The target is the sulfur carrier protein CysO from the Asgard group, possibly a single domain of it.

Target sequence: MANVEIITFTRIKEIIGKKKFYYEANSIEDLLNSFFEKYGDILKDEILDNDGKIKKHYRIIVNGRNINILDGFRTKLNDGDMVALMPAIAGGN

Starting minibinder: DLEAINERIESLVKQRTTSAVNEALRLMADARDYGIDEYLEVAAEGGSISEVEEGSESKRRYSRLIVLVVKLFQEISDNFVEILKNQ

Co-folded model of the target and the binder:
């Protein structure tokens, strides 16, 4: 189990109740499944769409990189990693 | 305080590395007293941060720095190419 730092913003922070905390998980999938078990379906429905994919409104960032350019849900976590759960920002203006 | 935070964020944004983006994100999480979530929610919905009421110079500078961090963050976090020539 890797001990990672979790940073949350906006609605995700409201649901979890913590903005910054340490958590043990070996992968993003492991992390998210553990969060959904602990914080309930309200968090799952906020982050995932009906197909089980991360909603386009959110980004999951590991050490400054979007998991979409890594291994997605299978992205491996290591001790000291930073995982940010934040809203995607509308671009182009 | 806010002016010190703004200086640190600006310095990190100029570095343009994933490590600097991580540190900027950590500073933004710690600066909740300055309304970071409100700015992120407005930006996420496509609204203008300029709709935020007139504030102090430090608060307006903070708003501009948040936009810069977000733009840099999206460019770096979404790209496969690191800034190798700067390493």
């Amino acid at each position: 189990m890797a001990n990672v730092e979790i940073i949350t913003f906006t609605r995700i922070k409201e649901i979890i109740g913590k903005k910054k905390f340490y958590y043990e998980a070996n992968s993003i999938e492991d992390l998210l499944n553990s969060f959904f078990e602990k914080y309930g379906d309200i968090l799952k429905d906020e982050i995932l769409d009906n197909d089980g994919k991360i909603k386009k409104h959110y980004r999951i960032i590991v050490n400054g990189r979007n998991i979409n350019i890594l291994d997605g849900f299978r992205t491996k976590l290591n001790d000291g990693d930073m995982v940010a759960l934040m809203p995607a920002i509308a671009g182009g203006n | 305080d806010l002016e010190a935070i703004n200086e640190r964020i600006e310095s990190l944004v100029k570095q343009r590395t994933t490590s600097a983006v991580n540190e900027a994100l950590r500073l933004m999480a710690d600066a909740r007293d300055y309304g970071i979530d409100e700015y992120l929610e407005v930006a996420a919905e496509g609204g203008s941060i300029s709709e935020v009421e007139e504030g102090s110079e430090s608060k307006r500078r903070y708003s501009r720095l948040i936009v810069l961090v977000v733009k840099l963050f999206q460019e770096i976090s979404d790209n496969f190419v690191e800034i190798l020539k700067n390493q």

All structures and binding changes here are computational predictions, and none has been checked by measurement.

The first step makes the binder replacements L25M and R26P, which are predicted to impair binding. In the starting design, L25 rests against the target's M82 and M86, while R26 forms a salt bridge with its E5. The variant cannot be placed reliably on the target. Proline removes the charge and probably distorts helix 2, though methionine may contribute. The starting design remains the parent.

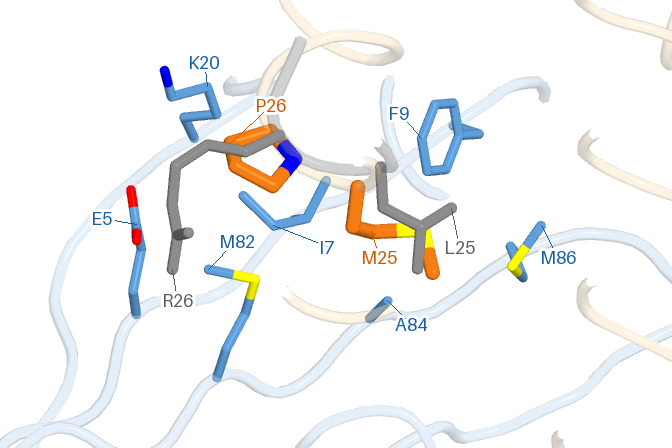
L25M and R26P near target E5, I7, M82 and M86, with old side chains gray, new ones orange and target residues blue. The close-ups each come from a single predicted structure, whose polar contacts are dashed; the text follows the consensus of the predictions, so the two can differ.

Next come D1S, R32Q and E75K, predicted to improve binding greatly. R32 on helix 2 sits near the target's K19, a like charge. Neutral Q32 instead hydrogen-bonds to the target backbone at T8 and T10 and lies against F9 and K13. Trading repulsion for hydrogen bonds is a plausible cause, since S1 makes no lasting contact and K75 only grazes target R59, but it is not tested alone. This design becomes the parent.

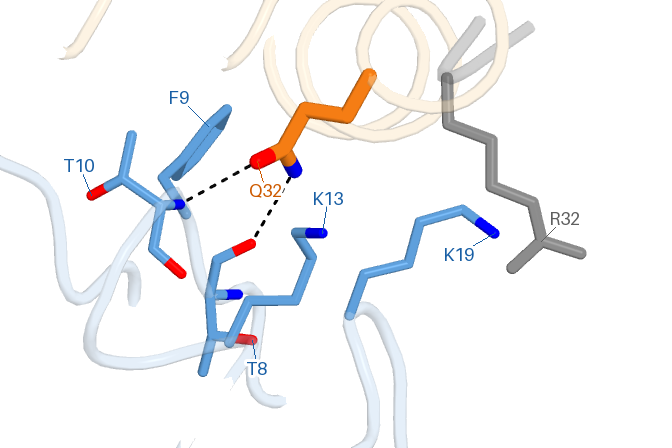
R32Q with target T8, F9, T10, K13 and K19.

With M28I, A44V and V67I, binding is predicted to suffer badly. I28 keeps the contact with target F9, V44 adds H57 to the existing P87 contact, and I67 brushes I89. However, the binder's Q74 loses its hydrogen bond to the target's P87 backbone. These β-branched side chains may fit their helices poorly. The parent stays.

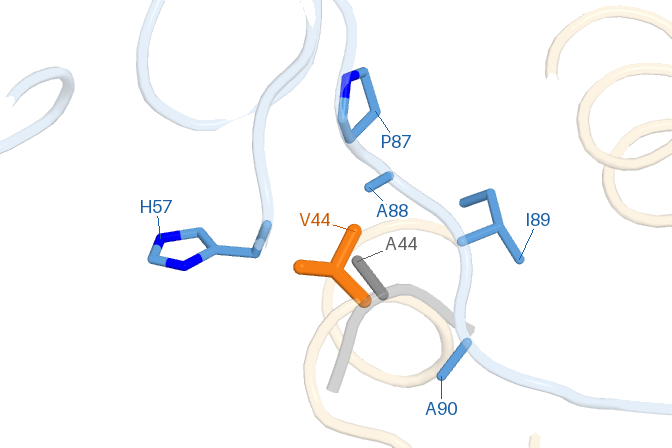
A44V with target H57, P87 and I89.

D33L, D37L and F73G are predicted to impair binding severely. The aspartates pair with target K19 and K13, and F73 on helix 4 covers target I61, G64 and M86. Leucine cannot form salt bridges, and glycine offers no side chain to bury. No dependable complex emerges, and the set is dropped.

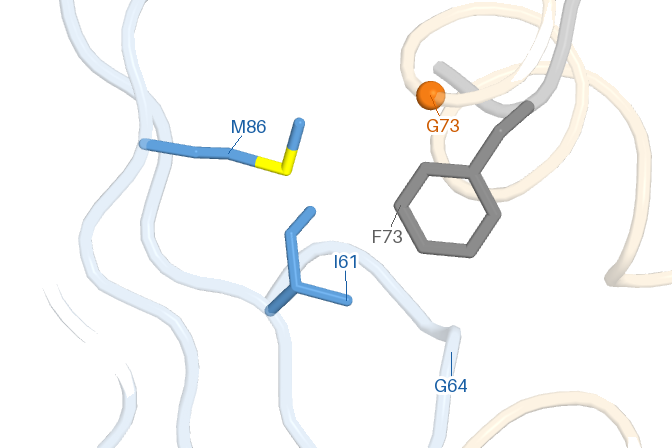
F73G with target I61, G64 and M86.

The step combining D30E and S63L is predicted to impair binding. D30 on helix 2 forms a salt bridge with target K20, whereas the longer E30 only skims K19, suggesting that reach matters as well as charge. Binder position 63 has no stable target contact either way. The parent is unchanged.

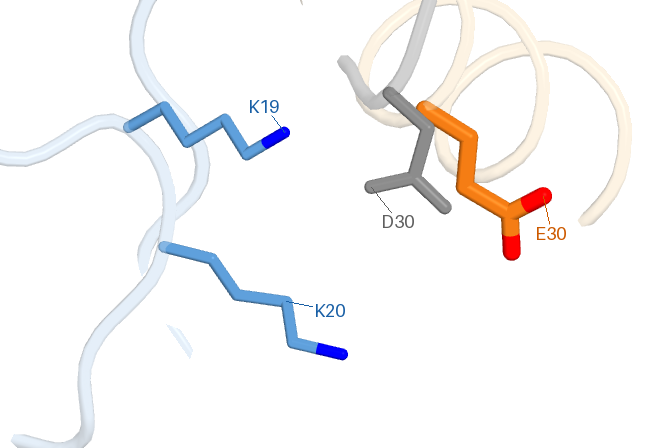
D30E with target K19 and K20.

For N22Y and E41F, the prediction is much weaker binding. Y22 still meets target N63 and M82 but gives up asparagine's hydrogen bond to N63. On helix 3, F41 moves from target T10 to R11 and removes a like charge near E14. That relief apparently fails to offset the disruption, and neither replacement is kept.

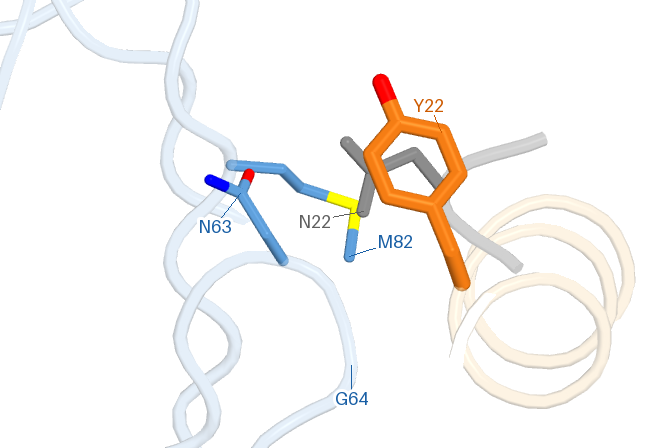
N22Y with target N63, G64 and M82.

N22L, A29G and D33N together are predicted to impair binding sharply, and the model finds no trustworthy docking. Leucine cannot supply the hydrogen bond to target N63, glycine lacks the methyl that nestles against F9 and K20, and asparagine lacks the charge that pairs with K19. Any of these could hurt, and all are discarded.

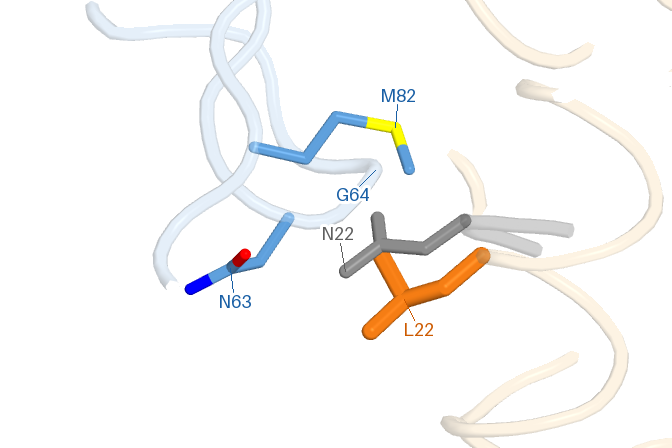
N22L with target N63, G64 and M82.

Pairing L25F with the reversion K75E is predicted to impair binding. L25 fits among target F9, M82, A84 and M86. F25 keeps the latter two and reaches I61, while the binder's F73 loses I61, so the rings may compete for space. E75 makes no persistent contact. The parent stands.

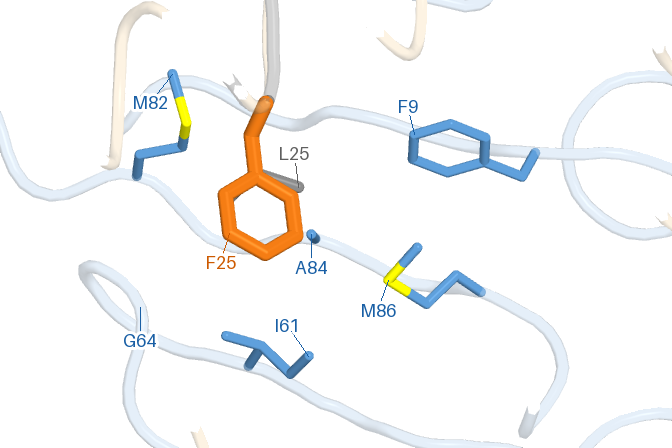
L25F with target F9, I61, M82, A84 and M86.

A large loss of binding is predicted for R26K, D30E and N79W. K26 preserves arginine's salt bridge with target E5 and its contact with M82, but E30 again misses K20. W79 loses a faint touch on target I69, and the binder's N22 loses its hydrogen bond to N63. Even conservative replacements may unsettle helix 2. None is retained.

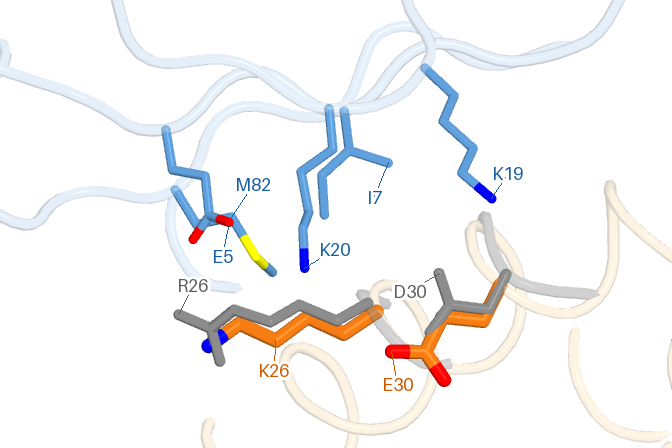
R26K and D30E with target E5, K19, K20 and M82.

R26K with Q74E is predicted to impair binding strongly. K26 again holds target E5. Q74 on helix 4 hydrogen-bonds to the target backbone at P87 and I89, and E74 exchanges those bonds for a salt bridge with R59. Glutamate lacks the amide's hydrogen donor, which probably matters more here than the new charge pair. The parent carries on.

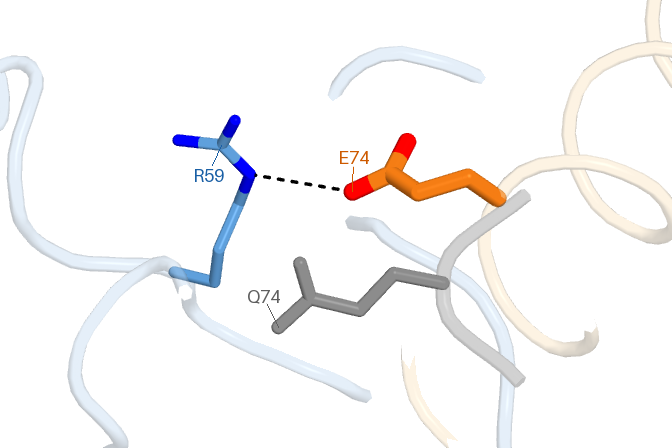
Q74E with target R59, showing the old binder laid onto the new pose.

The replacements V21M and V69S are predicted to improve binding. V21 on helix 2 lightly brushes target N63 and G64, M21 brushes only G64, and binder position 69 makes no lasting contact. The binder's D37 gains contact with target T10 while other contacts lapse, so the interface offers no clear explanation. This variant is the new parent.

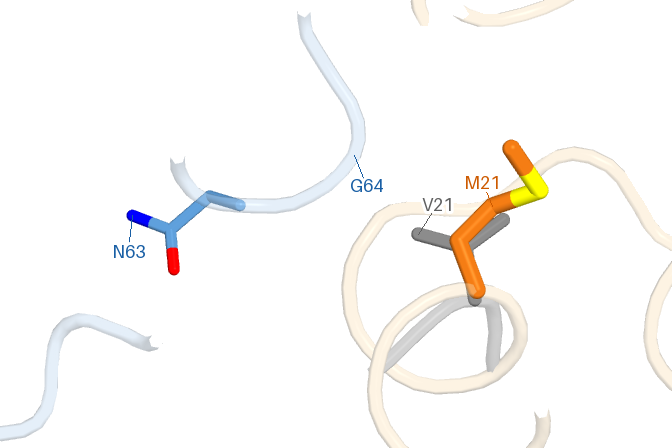
V21M with target N63 and G64.

Introducing A43E, A44P and K71L is predicted to impair binding heavily. A43 on helix 3 lies against target I89 and shares a backbone hydrogen bond with A90. Neither E43 nor P44 holds a contact, perhaps because proline distorts this stretch. L71 retains the lysine's contact with target I89 but loses G91. The set is rejected.

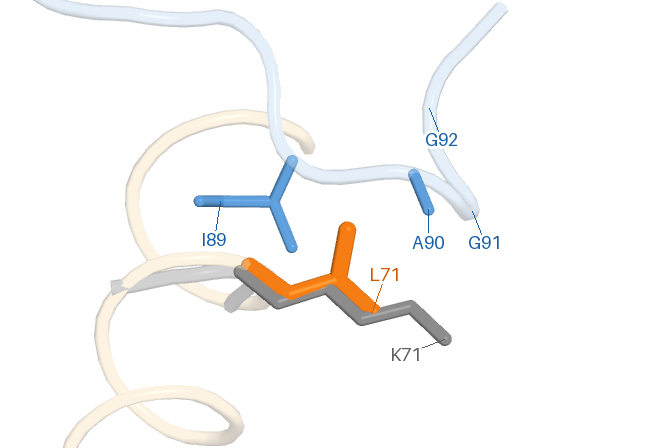
K71L with target I89, A90 and G91.

Binding is predicted to fall steeply with D33S and S77F. S33 reduces the salt bridge with target K19 to a hydrogen bond. F77 keeps target I61 and the backbone bond to N66 but swaps R65 for G64. The binder's F73 loses I61, suggesting crowding by the new ring. The parent is kept.

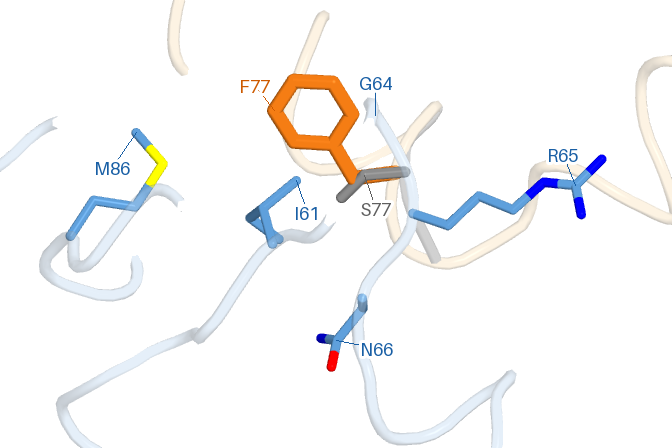
S77F with target I61, G64, R65 and N66.

Q32R and E82M are predicted to impair binding substantially. The restored arginine bonds to the target backbone at T8 and K19, losing T10 and returning a positive charge to K19's vicinity. The binder's M82 cannot keep glutamate's salt bridge with target R65. This fits a preference for Q32, although either replacement could be responsible. Neither goes forward.

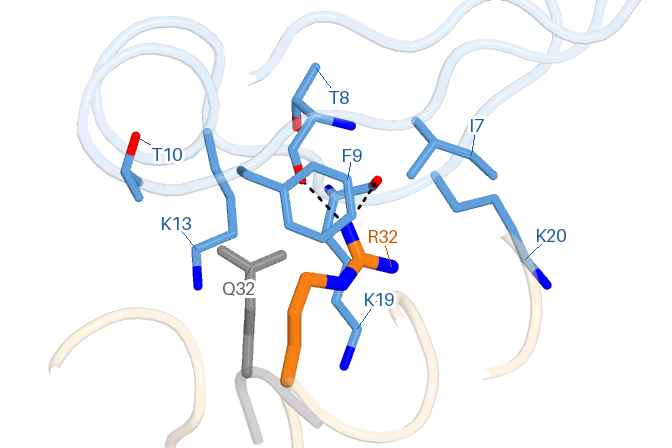
Q32R with target T8, F9, T10 and K19.

A44N, G47A and F80I are predicted to leave binding about the same. Where A44 makes only glancing contacts, N44 hydrogen-bonds to the target backbone at H57 and A88, and A47 stays clear. In a binder loop, I80 gives up phenylalanine's contacts with target G64 and R65, which the binder's I83 takes over. Gains and losses may cancel, and the parent remains.

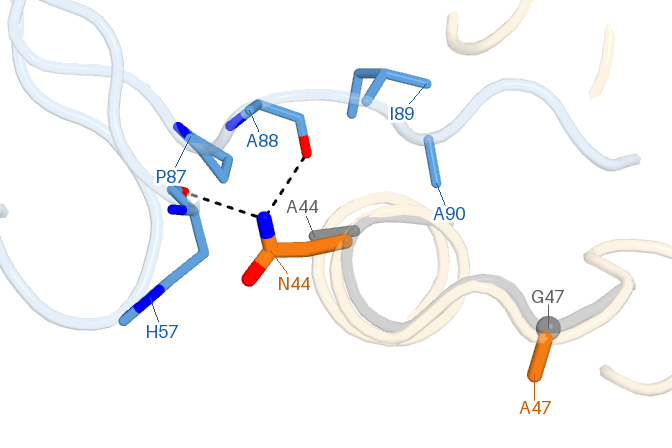
A44N and G47A with target H57, P87 and A88.

The step with M21Q, A44M and D78A is predicted to impair binding. Q21 loses a slight touch on target G64, while M44 settles against H57 and P87. A78 forfeits both a salt bridge with target R59 and a hydrogen bond to N66, the likeliest cost. These replacements are set aside.

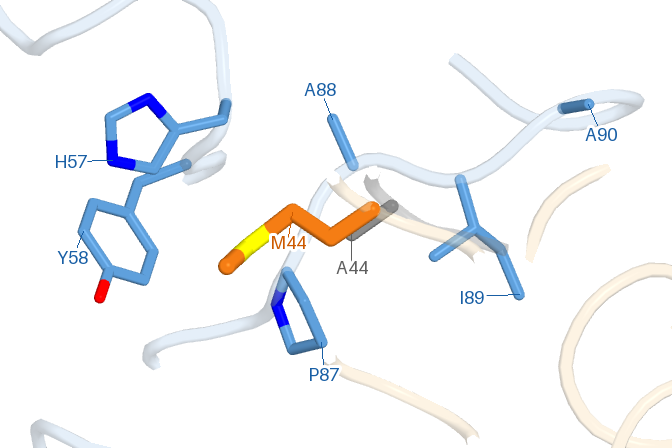
A44M with target H57 and P87.

With A44F and V70N, binding is predicted to be greatly impaired. F44 meets target P87 and makes a backbone bond to A90, but polar N70 loses valine's hydrophobic contact with I89. The binder shifts, and its D37 and L40 leave target T10, possibly to accommodate the ring. The parent holds.

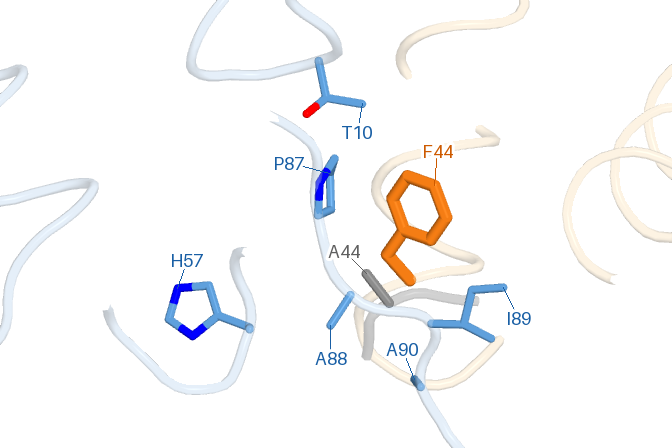
A44F with target T10, P87, I89 and A90.

R26H, A43I and S77R are predicted to impair binding markedly. H26 trades the salt bridge with target E5 for hydrogen bonds to E5 and K20, and I43 loses the backbone bond to A90. R77 abandons target N66 and approaches R59, a like charge. The binder repositions, suggesting that the larger side chains fit poorly. The variant is not adopted.

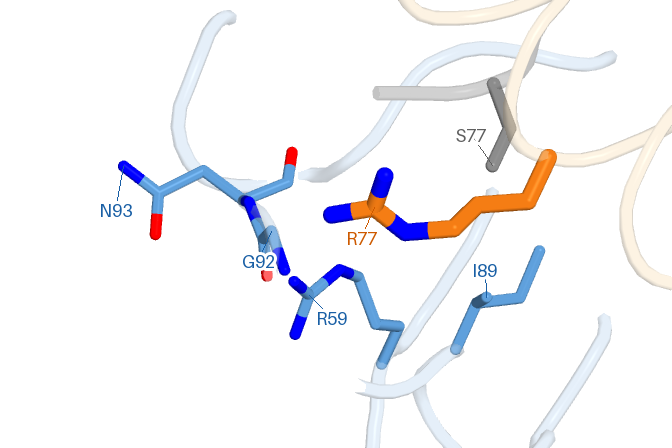
S77R with target R59, I89, G92 and N93, showing the old binder laid onto the new pose.

The best design overall carries D1S, V21M, R32Q, V69S and E75K, and is predicted to bind far better than the start, with a confidently modelled interface.

Final sequence: SLEAINERIESLVKQRTTSAMNEALRLMADAQDYGIDEYLEVAAEGGSISEVEEGSESKRRYSRLIVLSVKLFQKISDNFVEILKNQ

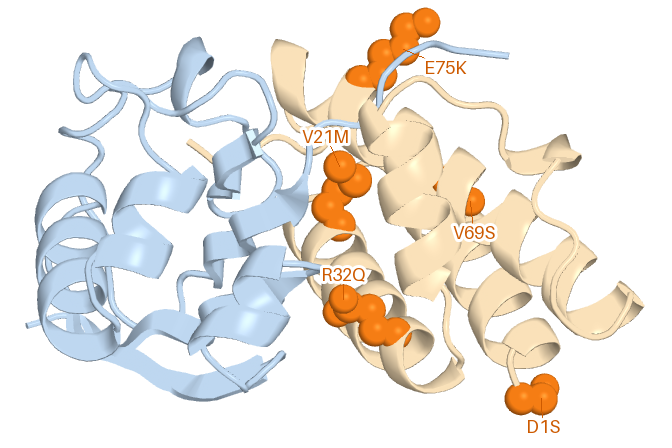
The final complex, with the target pale blue, the binder pale orange and side chains that differ from the start as orange spheres.

Because every step combines replacements, preferences at single positions are inferences. On binder helix 2, the predictions favor L25 against the target's hydrophobic F9, M82, A84 and M86, a small A29 beside F9, and neutral amides that bond to target N63 (N22) and the T8 and T10 backbone (Q32). They also favor complementary charges: binder R26, D30, D33, D37, D78 and E82 facing target E5, K20, K19, K13, R59 and R65, respectively.

On helices 3 and 4, they favor small A43 and S77 making backbone bonds to target A90 and N66, hydrophobic V70 and F73 against target I89 and I61, and Q74 bonding to the P87 and I89 backbone. Position 44 appears to tolerate alanine or asparagine. The predictions argue against proline or glycine in the contacting helices, extra bulk at 22, 25, 43 or 77, lengthening D30, removing salt bridges, and placing arginine near the target's K19 or R59.